# Fitting a minibinder to a polar site on a DinB-like protein

A surface rich in histidines and charged side chains poses a chemical problem: polar groups that a binder covers lose their water and need new partners. The target here, a DinB-like domain-containing protein from Bacillales, presented such a surface to a helical minibinder of 89 residues. All structures and binding effects described were computed, and experiments might show something different.

Target sequence: MSHTKIDIRHYLAIYEQLKQAIEGLTEDELRWKEAPEKWSVTEVLSHLADHNLVVSFRIREILSGSTARLPGFSQDAWVSNTKANEGSVAEILRVYQALLSYNSELFGRLSEDDWQKSGVQVNGKTVRLADVVQAFIDHVQLHLAQIDRIKQALAEDK

Starting binder: SKERLLMILEDMGAEAKADVAERLAREHGGRGSPELRRLSREVRRAVERFQRAARRRARRGLDDPEARAEQERAYEEVLRRFREFLESL

Modelled complex:
């Protein structure tokens, strides 16, 4: 029997990591863009919230037994067409934390069989629930690194 | 796993897709993988077109309907080229 175990501590630590990553940045610094085609910290955070919404839906679709393909999303279009750089980082983080909390409560109720349930991605490949949640954690880590690079570019611009 | 990596990459924005495709093509594309190198260049070209459309839209305004439509078409091409890269990976 395969043991697939998501480390909930890593999942719950995400919110604090995001808060720490932006600590001390002003609103102007949060909205600063190195170039028009590159995201600001605010836009990265908005994308993380968008991603959390989509992944939260995917989690529930898998658990429901749906055979519909799991949804994708148009990352850059969502950021630009919702004018994400004009958004409130405080509101973004509040929603993000709420989704993490809501999902972590759900995870606490899941059996090993639930973690092995699967869905079909947009590209037609099968993915297990455990992999969906781990991919979420890994994806956030890549964006934390992106935020660090933006902060470095900002510092060099001064 | 490969499935998890692909899910992560599909959820990344356009610039990140090009960066990762190039890195993966280098890692897998030694002497024996010219197709991955070709496909990664196609992804990069599509992303460059998308970035030019994004710059034009920034100058004309985010609500400009023609600039928005141009950027959206360029983004669809990024997705198409990236899926081709992933399928050969």
């Amino acid at each position: 029997m395969s043991h697939t175990k998501i480390d909930i501590r890593h999942y719950l630590a995400i919110y604090e990591q995001l808060k720490q990553a932006i600590e001390g940045l002003t609103e102007d610094e949060l909205r600063w863009k190195e170039a028009p085609e590159k995201w600001s910290v605010t836009e990265v955070l908005s994308h993380l919230a968008d991603h959390n919404l989509v992944v939260s839906f995917r989690i529930r679709e898998i658990l429901s037994g749906s055979t519909a393909r799991l949804p994708g999303f148009s990352q850059d279009a969502w950021v630009s067409n919702t004018k994400a750089n004009e958004g409130s980082v405080a509101e973004i983080l509040r929603v993000y934390q709420a989704l993490l909390s809501y999902n972590s409560e759900l995870f606490g109720r899941l059996s090993e069989d639930d973690w092995q349930k699967s869905g079909v991605q947009v590209n037609g490949k099968t993915v297990r629930l455990a992999d969906v949640v781990q991919a979420f954690i890994d994806h956030v880590q890549l964006h934390l690194a992106q935020i660090d690079r933006i902060k470095q570019a900002l510092a060099e611009d001064k | 796993s490969k499935e998890r990596l692909l899910m992560i990459l599909e959820d990344m924005g356009a610039e990140a897709k090009a960066d990762v495709a190039e890195r993966l093509a280098r890692e897998h594309g030694g002497r024996g993988s010219p197709e991955l190198r070709r496909l990664s260049r196609e992804v990069r070209r599509a992303v460059e077109r998308f970035q030019r459309a994004a710059r034009r839209r920034a100058r004309r305004g985010l609500d400009d309907p023609e600039a928005r439509a141009e950027q959206e078409r360029a983004y669809e091409e990024v997705l198409r080229r990236f899926r081709e890269f992933l399928e050969s990976l």

Each variant was made from the incumbent, the best design up to that point, and compared with it.

## Helix 1 and the adjoining turn

In the starting model, binder helix 1 lay against the target helix bearing A135 and H139. Binder D11 formed a salt bridge with target R58 and a hydrogen bond with target H51, while binder M12 rested on target L142 and H143.

G13L, in the turn after helix 1, was predicted to be severely damaging. The glycine had only grazed target W39, Q75 and D76, and with leucine the binder could not be placed reliably. The turn may have lacked room for a side chain, or needed a backbone shape that glycine adopts easily. The starting design remained the incumbent.

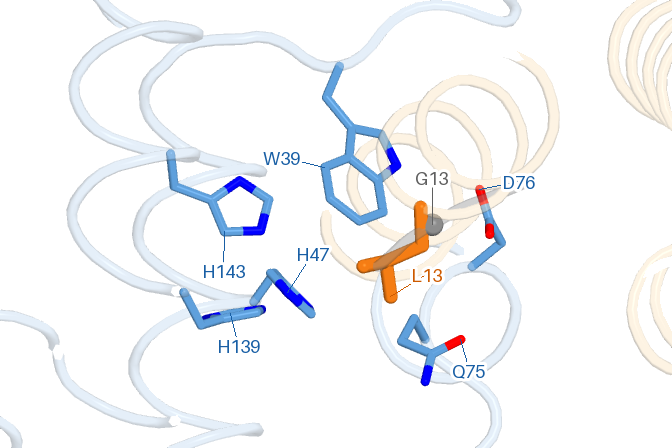
G13L laid onto the earlier pose near target W39, Q75 and D76, with the old residue in gray, the new one in orange and target residues in blue. Only one of the repeated predictions is pictured each time, with dashes for its possible hydrogen bonds; the text follows the consensus of the predictions, so the two can differ.

I8V, in helix 1, was expected to enhance affinity, and this variant became the incumbent. Isoleucine had packed against target A135, D138 and H139; valine, one carbon smaller, kept A135 and H139. Backbone hydrogen bonds appeared between binder E3 and target Q121 and between binder D11 and target H139, although binder M7 left target V127. The smaller branched side chain may have let the helix settle more comfortably.

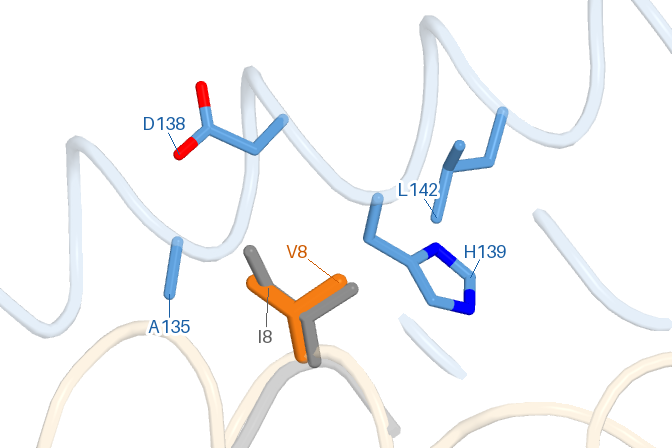
I8V beside target A135, D138, H139 and L142.

## The flanking helices and a distant loop

R68K, in helix 4, was predicted to make little difference and was not kept. Arginine had leaned on target N81, whereas lysine preserved the charge but scarcely reached it, suggesting that this contact contributed little.

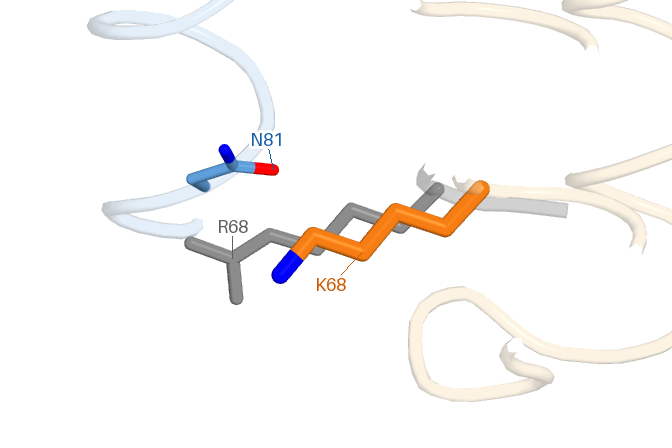
R68K beside target N81.

E15I+F50L+R57A, spanning helices 2 and 3, was expected to reduce affinity and was dropped. Binder position 15 traded a salt bridge with target K38 for packing against target E37. Leucine lost the phenylalanine's contact with target D76, and alanine lost the arginine's hydrogen bonds to target S80 and N81. Among other shifts, the backbone bonds gained with I8V disappeared. Lost polar pairing was a plausible cause, but no single mutation could be blamed.

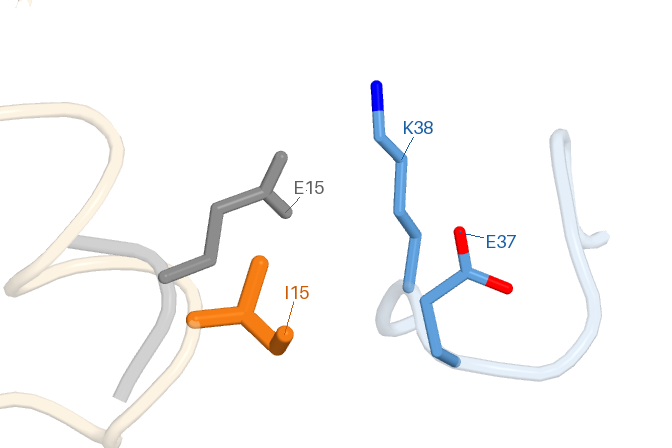
E15I beside target E37 and K38.

R55A, in helix 3, was expected to hurt, so the incumbent stood. The arginine had both lain against target E37 and formed a salt bridge with it. Alanine merely brushed target P36 and E37, and the missing charge pair probably explained the cost.

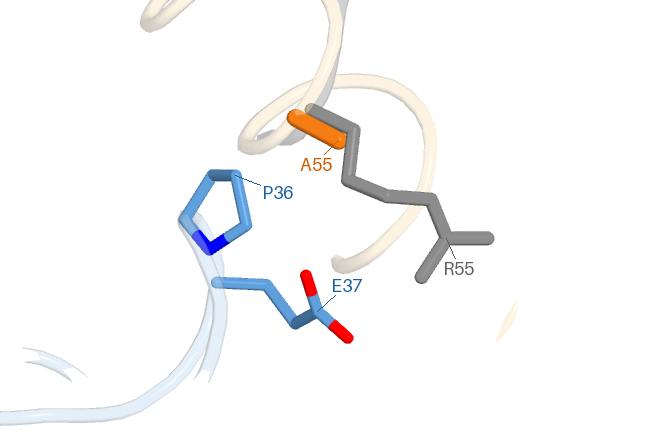
R55A beside target P36 and E37.

G29A, in a binder loop, was predicted to be advantageous and was carried forward with I8V. Neither residue held a steady contact with the target, yet the pose shifted. Binder M7 regained target V127, binder V8 reached target D138, and binder D11 gained a backbone hydrogen bond with target H47. Meanwhile, binder E3 and M7 lost their contacts with target Q121, and binder R4 stopped packing against target D131. Alanine restricts a backbone more than glycine does, so the effect may have been transmitted through the fold.

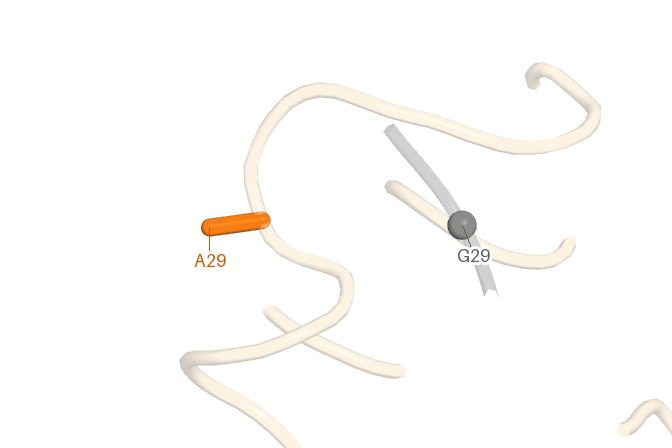
G29A with the old binder laid onto the new pose and no target residue near enough to be drawn.

A54S, in helix 3, was predicted to be tolerated, without a gain that would replace the incumbent. Serine sat against target E37 as alanine had, and its hydroxyl apparently added nothing useful.

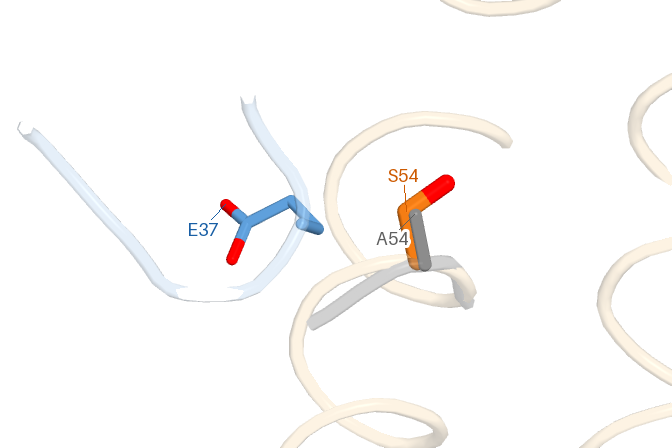
A54S beside target E37.

R55A, now made in the incumbent carrying G29A, was expected to leave affinity about the same and was not adopted. In this pose the arginine touched target E37 without a salt bridge, and alanine made only glancing contact. With no charge pair left to break, the same mutation presumably had less to take away.

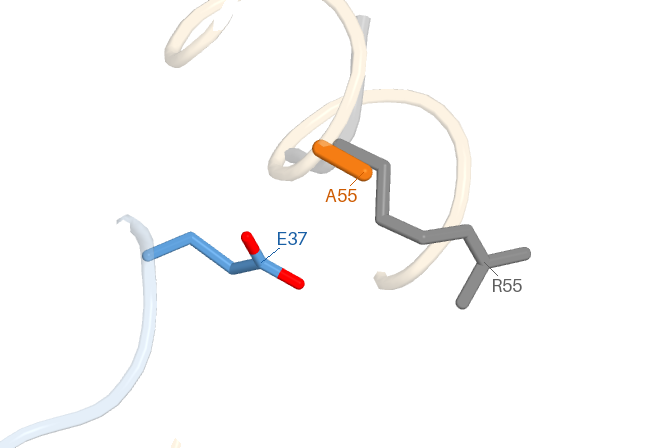
R55A beside target E37.

## Along helix 1 and across to the target's loops

For R4H, near the start of helix 1, the predicted effect was neutral, and arginine stayed. Histidine gave up the salt bridge with target D131, kept the packing against target Q134 and A135, and formed a hydrogen bond with target D138. Either the new bond compensated or the bridge had mattered little.

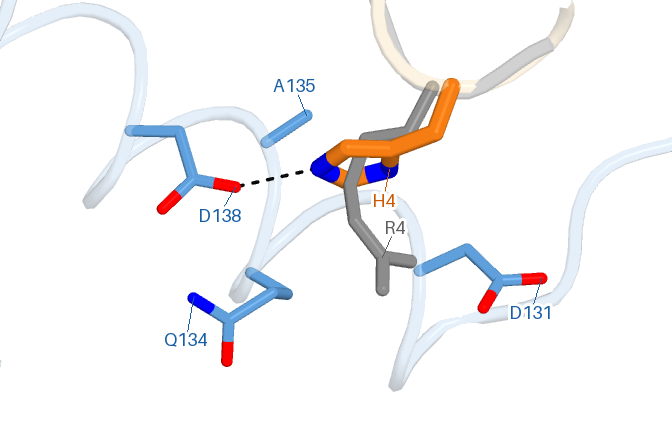
R4H among target D131, Q134, A135 and D138.

M7L, a helical turn further along, was expected neither to help nor to hurt and was not retained. Leucine covered target V127, D131 and A135 just as methionine had, suggesting that either medium-sized hydrophobic side chain suited this patch.

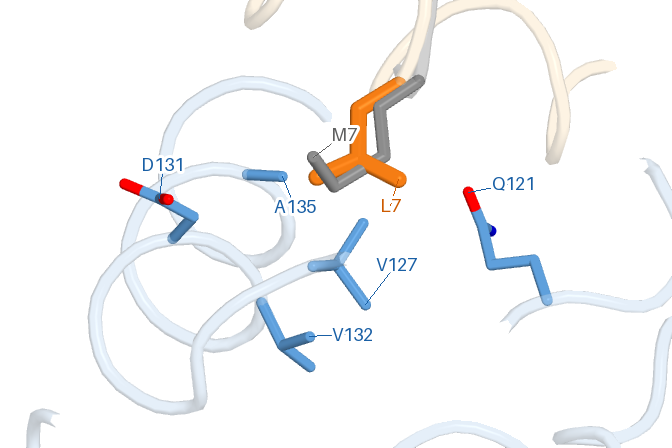
M7L among target Q121, V127, D131, V132 and A135.

E10M+A14M+A58S, spread over helices 1 to 3, was predicted to be damaging and was discarded. Both methionines preserved backbone hydrogen bonds, from binder position 10 to target Q75 and from 14 to target D76, and M14 added packing against D76. Serine lost the alanine's faint contact with target P36 and E37. Elsewhere, binder M7 gained target V132, but binder D11, E15 and A54 lost their respective links to target H47, K38 and E37. Those indirect losses may have outweighed the added packing, though the mutations' separate effects were unresolved.

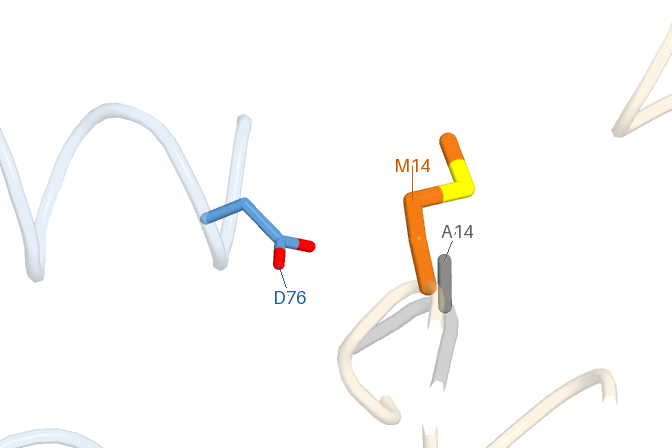
A14M beside target D76.

A54H was expected to reduce affinity, leaving the incumbent in place. Histidine still lay against target E37, so the contacts alone did not explain the result. Since serine had been tolerated at this helix 3 position, the ring may simply have been too bulky.

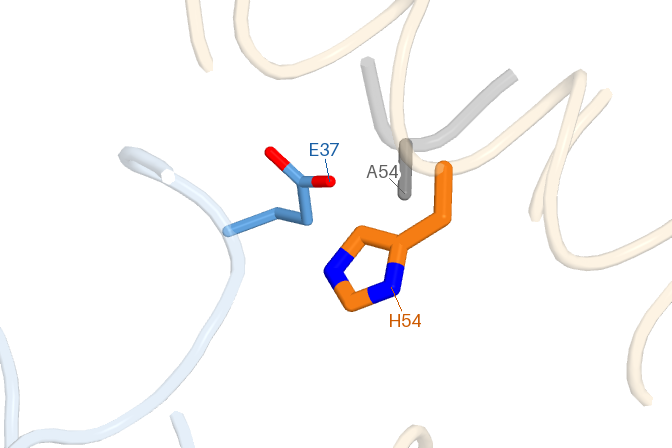
A54H beside target E37.

With R4K, little change in affinity was expected, and the incumbent held. Lysine kept the positive charge but lost the salt bridge to target D131 and the packing against target A135, only skimming target Q134. This suggested that the arginine's contacts were dispensable even without a replacement bond.

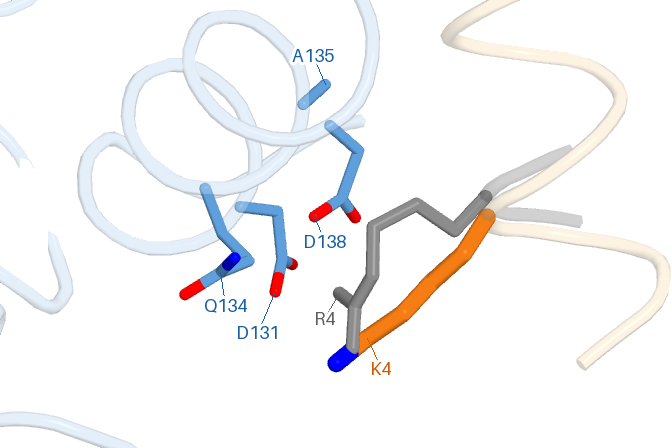
R4K among target D131, Q134, A135 and D138.

## Helix 2 and its neighbours

A14E+R55A+L62P was predicted to be advantageous and became the incumbent. At the start of helix 2, glutamate kept the backbone hydrogen bond to target D76 while bringing a like charge close to it. Binder A55 hardly reached target E37, where arginine had packed, and loop position 62 had no lasting target contact before or after. These contacts did not account for the gain. Glutamate can stabilize the amino end of a helix and proline can stiffen a loop, but neither mutation was tested alone.

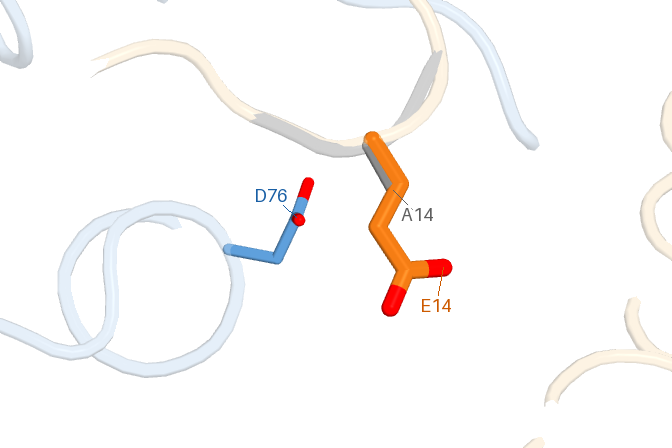
A14E beside target D76.

R23E, in helix 2, was predicted to be tolerated but no better, and was not kept. Arginine had packed against target R149 despite their shared positive charge. Glutamate removed that repulsion but made only marginal contact and no salt bridge, so the relief may have been offset by lost packing.

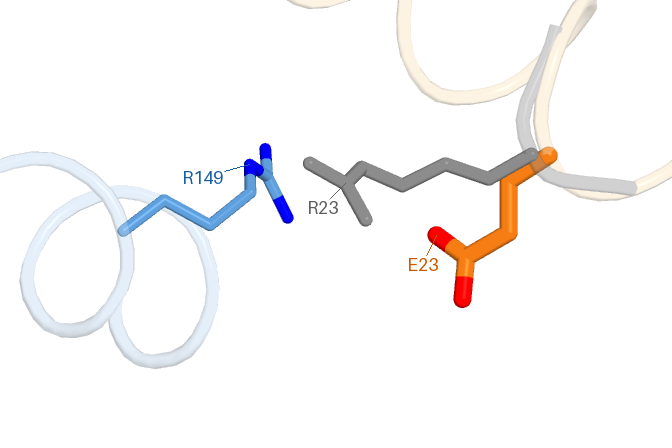
R23E beside target R149.

R4Q left predicted affinity essentially unchanged, and the incumbent remained. The neutral glutamine kept only the packing against target A135, giving up target D131 and Q134. This supported the inference that binder position 4 did not require a positive charge.

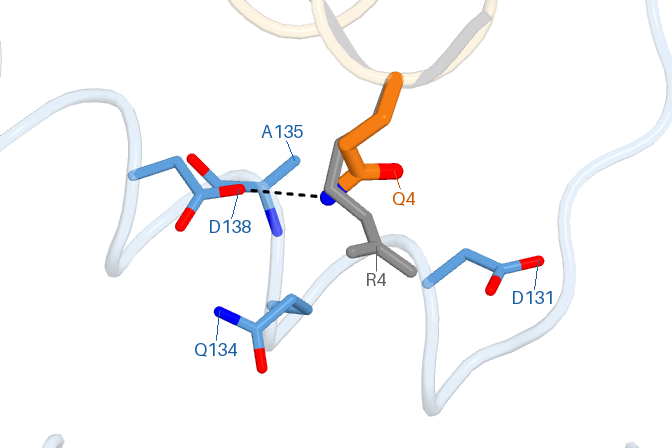
R4Q among target D131, Q134, A135 and D138.

R4H+V8N+E14K was expected to hurt and was set aside. Histidine replaced the salt bridge to target D131 with a hydrogen bond, and binder positions 4 and 8 both lost target A135. Asparagine lay against target D138, H139 and L142, lysine kept the backbone bond to target D76, and binder M12 lost target H143. Because R4H alone had been tolerated in an earlier incumbent, likelier causes were a polar amide at packed position 8 or the charge reversal at 14, though neither was isolated.

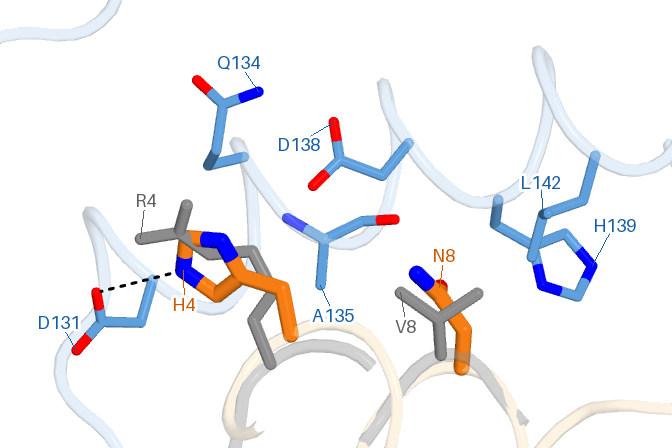
V8N and R4H among target D131, Q134, A135, D138, H139 and L142.

## The whole interface

The best design overall carried I8V+A14E+G29A+R55A+L62P. It was predicted to be far better than the start, and its interface was modelled with confidence.

Final binder: SKERLLMVLEDMGEEAKADVAERLAREHAGRGSPELRRLSREVRRAVERFQRAAARRARRGPDDPEARAEQERAYEEVLRRFREFLESL

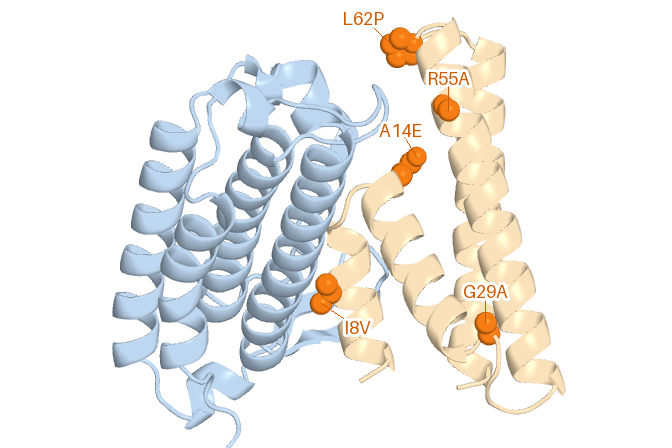
The final complex, with the target in pale blue, the binder in pale orange and side chains that differ from the start as orange spheres.

The predictions favored an interface centred on helix 1 and the following turn. They preferred valine to isoleucine at binder position 8, against target A135, D138 and H139, and accepted methionine or leucine at 7. Binder D11 supplied a carboxylate for target H51 and R58, binder M12 covered target L142 and H143, and binder D19 paired with target R149, although these positions were never varied. Binder positions 10 and 14 held target Q75 and D76 through backbone hydrogen bonds.

Around that centre, the models accepted several polar side chains at binder position 4 and favored a small residue at 54 and alanine at 29. Arginine at 55 appeared useful only while it formed a salt bridge, and E14 and P62 were supported only as a set with A55. The predictions argued against leucine in place of G13, histidine at 54, and combinations that stripped away flanking polar contacts or put asparagine at position 8.